# Substitutions in a nanobody designed against FliJ

Target, the flagellar protein FliJ: MPSQLPLDMLIGLAKDSTDEAARELGRLSAERNNAEQQLNMLQDYRQDYLQRMQTAMQSGMSAADCHNYQRFIATLDDAIGQQRHVLHRAEAHLNDGRLNWQQQKRKLNSFDTLAQRESRTQALLEARREQRVNDEYSARLVRRQAGF

Starting nanobody, numbered sequentially along the chain: QVQLQESGGGLVQAGGSLRLSCTTSGFTFSSSALSWFRQAPGEEREFVGAIIIRFGITDYADSVEGRFTISRDNAKNTFYLQMNSLKTEDTAVYYCARPEGNSPSIRDPNGLHVWGQGTQVTVSS

Structure prediction before any mutation:
Amino acid sequence: MPSQLPLDMLIGLAKDSTDEAARELGRLSAERNNAEQQLNMLQDYRQDYLQRMQTAMQSGMSAADCHNYQRFIATLDDAIGQQRHVLHRAEAHLNDGRLNWQQQKRKLNSFDTLAQRESRTQALLEARREQRVNDEYSARLVRRQAGF
Amino acid sequence: QVQLQESGGGLVQAGGSLRLSCTTSGFTFSSSALSWFRQAPGEEREFVGAIIIRFGITDYADSVEGRFTISRDNAKNTFYLQMNSLKTEDTAVYYCARPEGNSPSIRDPNGLHVWGQGTQVTVSS
């Protein structure tokens, strides 16, 4: 059984590690959300350009205009593909952060359980010591009054 | 508050070069799309080009493609229009603009809600 001082130190370290893991989760969640927002923005631009190209083709689009729309859409498709990879990596990092936070939280909870047991044991031992002192004092008073 | 301010306009001879700047504030520059438009006297505002800042993806009007280049400097919240091989028909007031929020309307002036005050570019023969 660890002593009261080592266990209190271990709890402090575990609490710090849990807090750090929680802060990292926040950062990873923000990164994943930002990556998703950027992907949605690219998809919206692509949809807008497709609709503009379709409208222009109905109105008699020039060959140069058609080529320019198609080139820009191809550039958007390349960026969308890359942004999907960015989002997938951000999701994987967030999942790893969740698993790490769970591990740190379980470790902290186990140390808290041990600390509660140690605190109760120390309180019980202190109560026994105070009872013995009171009993010894009372016994001395009774013996002195009786003439032993 | 969202603000756009153009600078760098002036008088230049045909065939010359000029670089415009648009300094921005009041929004997240790196996640924005920004456009250049121009307006000659008596004409409607004309799309010149646009950039999706995070990705460096640029689009240009046919009339300026190959001659104009858009670039950005994220540290200064500024994007640029490098104009080369200038022609007299490039004479106009040049504006930078952005859509409100994340609207995808970067080619349509009616979908752009924030405009700079403009900078005059005059190309002499």

All structures and changes in binding described here were predicted by computation, and none was measured.

## CDR2 and the surface around target Y45

Where F55T was made in the binder's CDR2, predicted affinity fell sharply. F55 had rested against target L42 and Q83, and the mutant could not be placed reliably on the target. Threonine is small and polar, and probably could not cover the surface that the phenyl ring had buried. The starting design remained the parent.

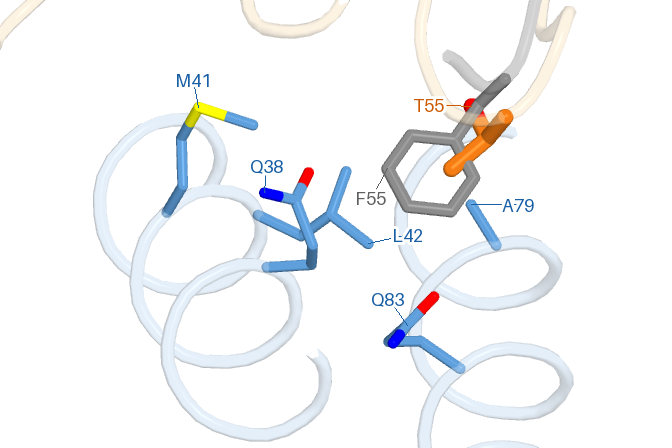
F55T beside target Q38, M41, L42, A79 and Q83, with the old side chain in gray, the new one in orange and target residues in blue. These views use one predicted model apiece and draw its polar contacts as dashes; only those that persist from model to model count as bonds in the text.

Under A33L, in CDR1, modelled binding was essentially unaffected. The alanine had touched target Y45, whereas the leucine lay against target M41. Binder R54 moved its hydrogen bond from target Q38 to Q83, and binder I52 and F55 gained contacts, but binder D59 lost its hydrogen bond to target Y49. These changes may have offset one another, and the substitution was not kept.

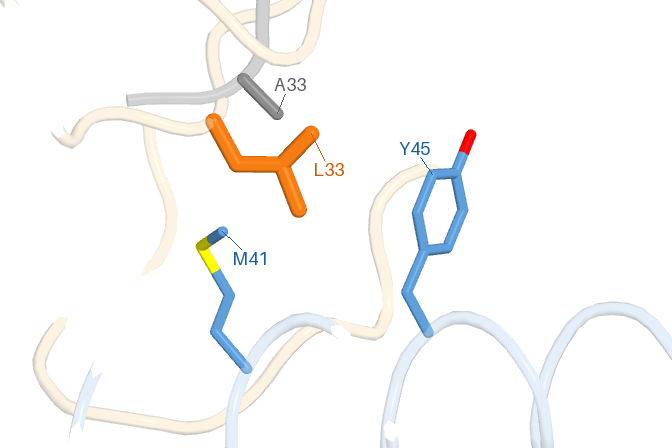
A33L with target M41 and Y45.

With P104F in CDR3, computed affinity for the target went down. The proline had fitted against target D44, Y45 and D48, and no dependable binding mode emerged for the mutant. Proline is compact and restricts the backbone, so phenylalanine may have crowded the target helix or loosened the loop. P104 was retained.

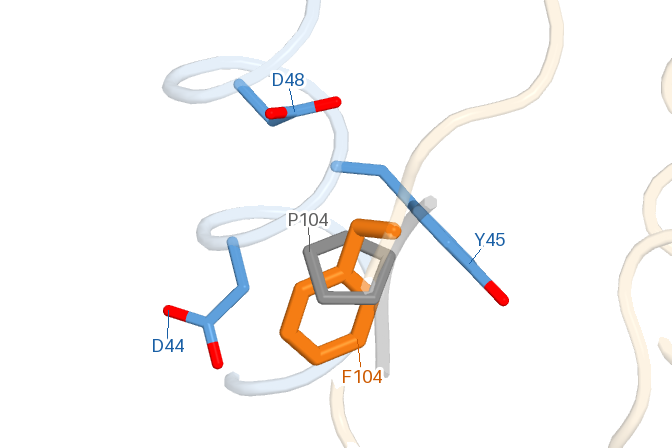
P104F with target D44, Y45 and D48.

R54G, in CDR2, gave no appreciable change in predicted binding. The arginine had lain against target Q38 and hydrogen-bonded to it, while the glycine made no lasting contact. That interaction appeared to be worth little, perhaps because ordering a long, well-hydrated side chain costs about as much as the bond returns. The parent was unchanged.

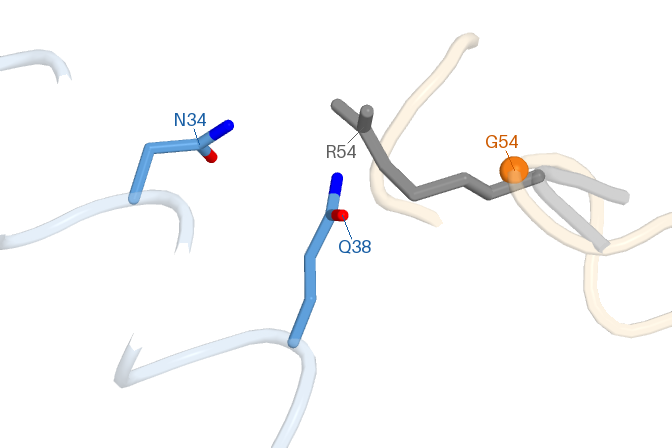
R54G with target N34 and Q38.

## CDR2 beside target F72

Where T58A was introduced, the binder's expected affinity climbed. Threonine and alanine both only grazed target F72, so the local contacts did not explain the gain. Elsewhere, binder S105 formed a hydrogen bond to target R52, binder R107 lost contact with that arginine, and binder R54 lost its hydrogen bond to target Q38. The smaller side chain may have let the loops settle differently. This mutant became the parent.

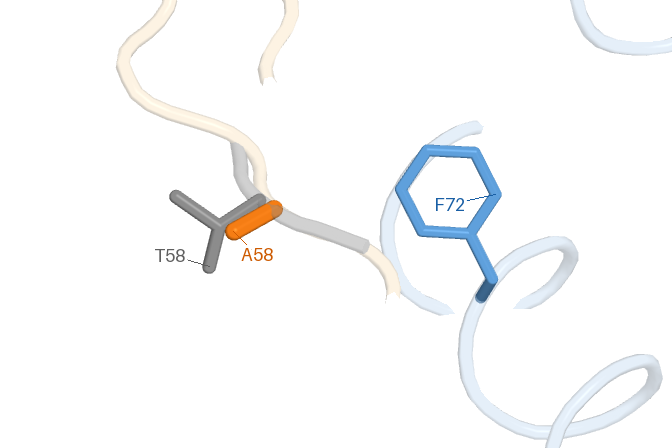
T58A with target F72.

Under I57L and L112M together, binding was predicted to be better. Binder L57 lay against target F72 and T75, as the isoleucine had, and CDR3 position 112 made no persistent target contact before or after. Target N68, however, gained hydrogen bonds with binder E65, R107 and the backbone of Y60. Leucine's different branching may have adjusted how the binder sat, although the effects of the two substitutions could not be separated. Both were carried forward.

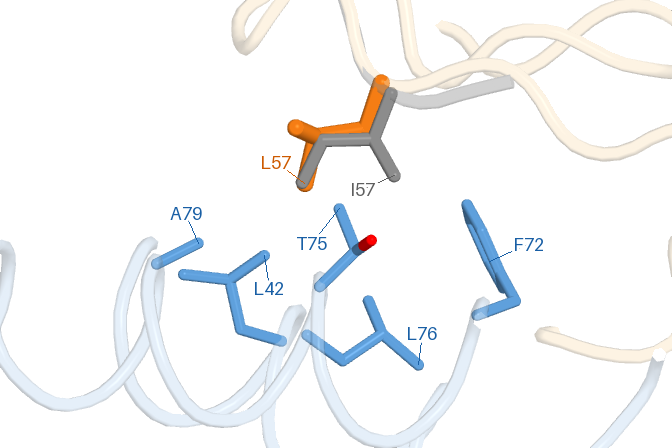
I57L with target L42, F72, T75, L76 and A79.

## CDR3 and the tip of CDR2

With I106V and D108T in CDR3, modelled affinity went down steeply. In the parent, I106 had leaned on target Y45 and Y49, and D108 had just brushed target R52. The mutant had no well-defined position on the target. Valine offers the tyrosine rings less hydrocarbon, and threonine removes a negative charge near an arginine, so either could have contributed. Neither was kept.

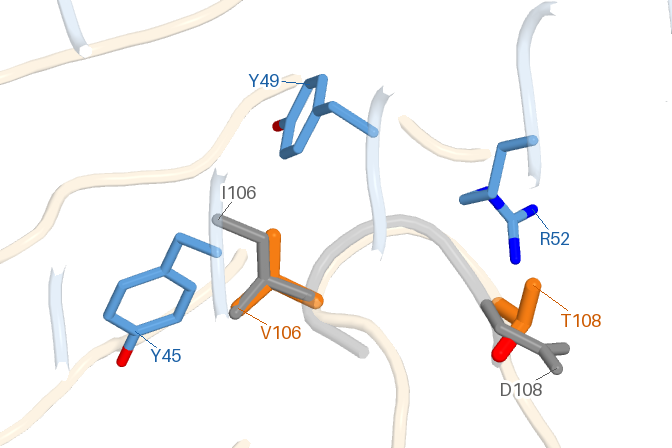
I106V and D108T laid onto the parent's pose, with target Y45, Y49 and R52.

F55Y with D108W made a much worse predicted binder. Binder F55 had contacted target Q38 and L42, and binder D108 had sat at the edge of target R52, but the mutant complex was too uncertain to assign new contacts. The pair added a hydroxyl near a partly nonpolar patch and replaced a small acid with a bulky indole. The loss could not be apportioned between them, and both were dropped.

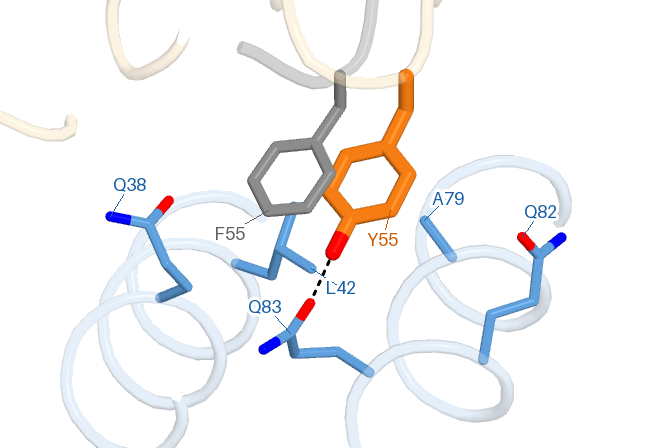
F55Y with target Q38, L42, A79, Q82 and Q83.

Where R54Y and E100P were combined, computed affinity rose. Binder Y54 rested on target Q38, as the arginine had, and neither residue at CDR3 position 100 engaged the target steadily. Binder I52 gained contact with target F72 and binder F55 with target Q83, while binder I106 lost contact with target Y45. A flat ring may suit the glutamine's amide, and proline may have stiffened CDR3, but neither substitution was tested alone. The double mutant became the parent.

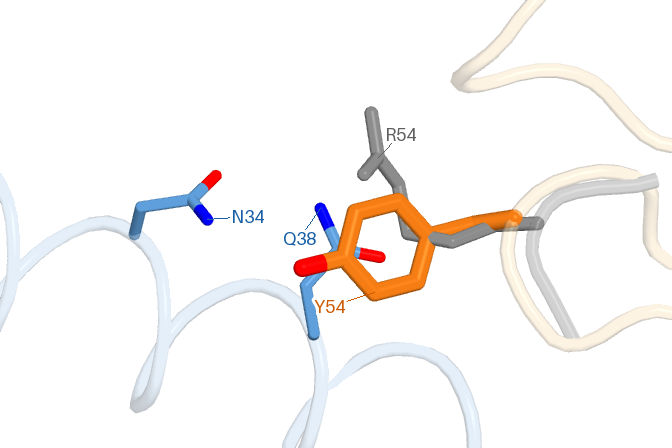
R54Y with target N34 and Q38.

Under F55Y alone, predicted binding was worse. The tyrosine kept the phenylalanine's contacts with target L42 and Q83, gave up Q38, reached A79 and Q82, and hydrogen-bonded to both the side chain and backbone of Q83. Farther away, packing was lost between binder D62 and target N68 and between binder D108 and target R52. Accommodating the hydroxyl may have shifted the binder, enriching local contacts at the expense of distant ones. The parent kept F55.

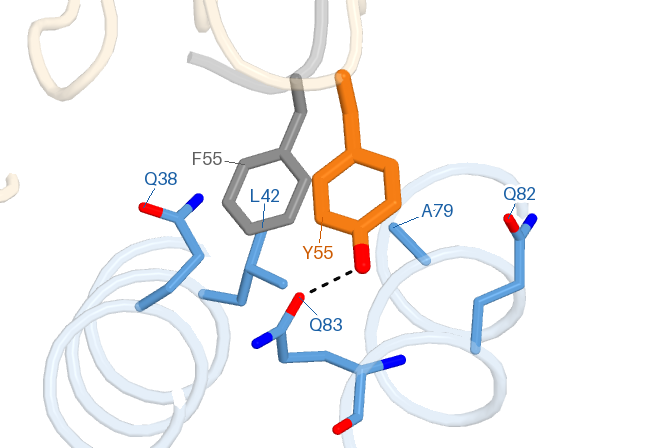
F55Y alongside target Q38, L42, A79, Q82 and Q83.

## The aromatic patch of target Y45, Y49 and F72

With D59Y in CDR2, expected affinity dropped a long way. The aspartate had hydrogen-bonded to target Y49 and nestled against both that ring and target F72. No credible complex was obtained with tyrosine, which removed the carboxylate and was probably too large for the space. The substitution was discarded.

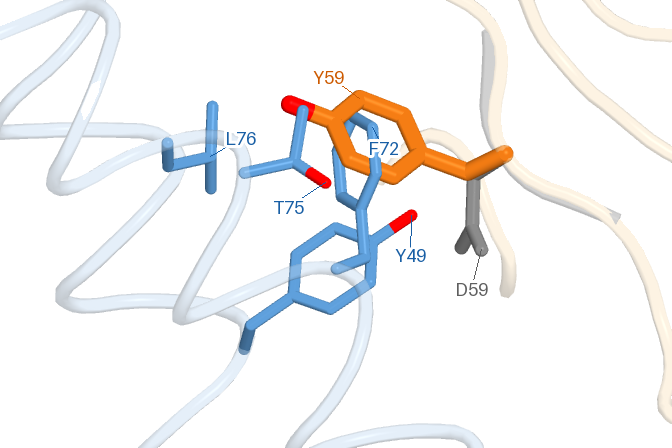
D59Y laid onto the parent's pose, with target Y49, F72, T75 and L76.

D59G produced a far weaker binder in the prediction. Glycine left no side chain to bond with target Y49 or meet target F72, and the mutant's placement was again unresolved. Since removing the side chain was also damaging, bulk alone could not explain the sensitivity of this position. The aspartate's own fit and hydrogen bond probably mattered, and it was retained.

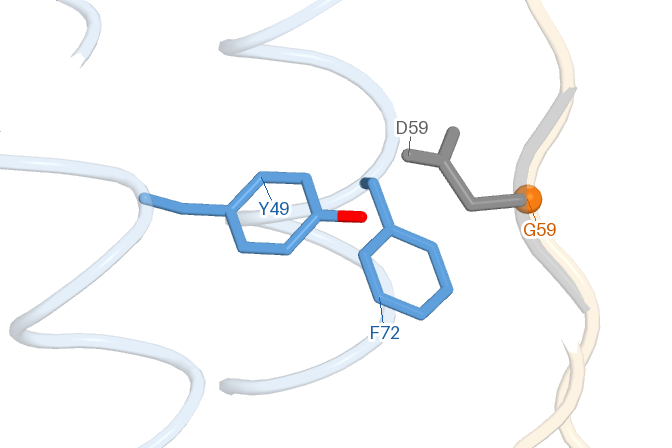
D59G laid onto the parent's pose, with target Y49 and F72.

Where L57I and R107E were made together, modelled affinity fell heavily. Binder L57 had touched target F72, while binder R107 had stretched along target Y49 and Y69 and hydrogen-bonded to target N68. The mutant yielded no trustworthy arrangement. Earlier parents had formed a modelled interface with I57, which made R107E the likelier cause, although it was not isolated. Glutamate is shorter than arginine and lacks the positive charge that favors aromatic faces. Neither substitution was adopted.

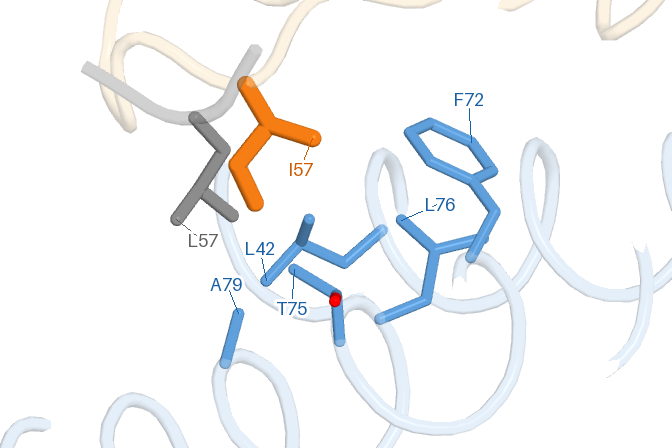
L57I with target L42, F72, T75, L76 and A79.

Under I52L and P104Y, computed binding was much worse. Binder L52 kept the isoleucine's contact with target Y45 but not with F72. Binder Y104 met target M41 and Y45, giving up the proline's contacts with D44 and D48. Binder I106 gained contact with target Y45, but binder A33 lost it, binder L57 left target F72, and the backbone of binder Y60 no longer bonded to target N68. The pattern suggested a broadly disturbed fit and agreed with the result for P104F, though I52L may also have contributed. The parent stayed as it was.

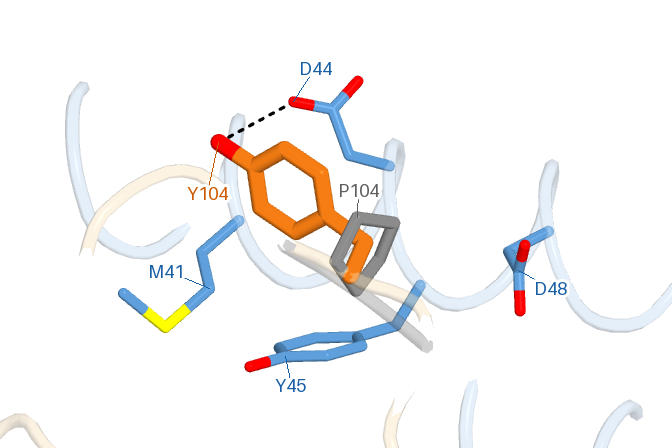
P104Y with target M41, D44, Y45 and D48.

D59M with S105R gave a far poorer predicted binder. In the parent, D59 had hydrogen-bonded to target Y49 and S105 to target R52, whereas the mutant could not be positioned with any certainty. Methionine cannot reproduce the carboxylate's bonding, and an arginine at binder position 105 would bring like charge near target R52. Either or both may have been responsible, and neither was kept.

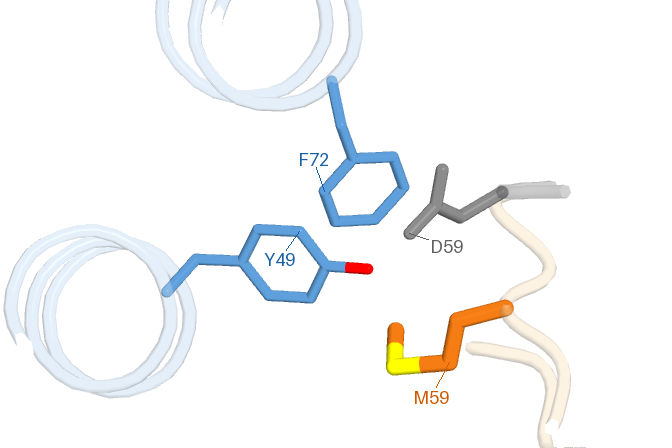
D59M with target Y49 and F72.

## The interface as a whole

The best design carried R54Y, I57L, T58A, E100P and L112M. It was predicted to bind far better than the starting nanobody, and its interface was modelled with confidence.

Final sequence: QVQLQESGGGLVQAGGSLRLSCTTSGFTFSSSALSWFRQAPGEEREFVGAIIIYFGLADYADSVEGRFTISRDNAKNTFYLQMNSLKTEDTAVYYCARPPGNSPSIRDPNGMHVWGQGTQVTVSS

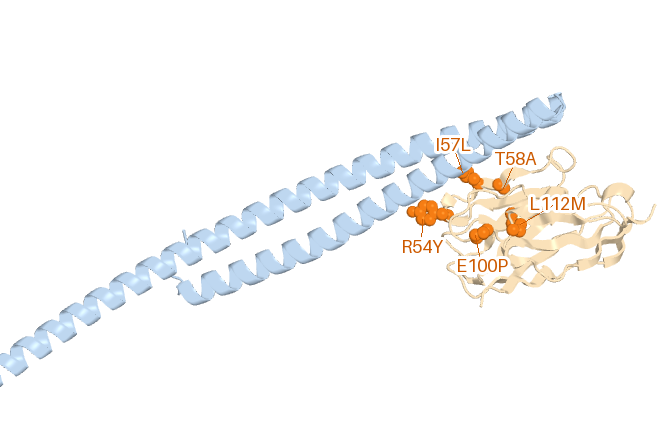
The whole final complex, with the target in pale blue, the binder in pale orange and the side chains that differ from the start as orange spheres.

The predictions favored a binder that covered target Y45, Y49 and F72 with closely fitting, mostly nonpolar side chains. Binder A33 and P104 met target Y45, binder I52 bridged target Y45 and F72, binder L57 met target F72, and binder I106 met target Y49. Within this patch, the clearest preference was for aspartate at binder position 59, hydrogen-bonded to target Y49. Beside it, target L42 and Q83 were best served by phenylalanine at binder position 55.

Polar contacts completed the favored interface. Binder R107 lay along target Y49 and Y69 and bonded to target N68, which also engaged the backbone of binder Y60. Binder S105 and D108 offered a hydroxyl and a negative charge to target R52, and binder E65 formed a salt bridge with target R71. Positions 105 to 108 were varied only in double mutants, and 60 and 65 not at all, so their individual importance remained uncertain.

On the binder, the predictions argued against replacing D59, shrinking or hydroxylating F55, and putting an aromatic ring at position 104. More tentatively, they disfavored an acid at 107, a base at 105 and loss of the acid at 108. Positions 33 and 54 tolerated the changes tried, and alanine was preferred to threonine at 58. The predicted gains came from conservative or peripheral substitutions that preserved the central contacts.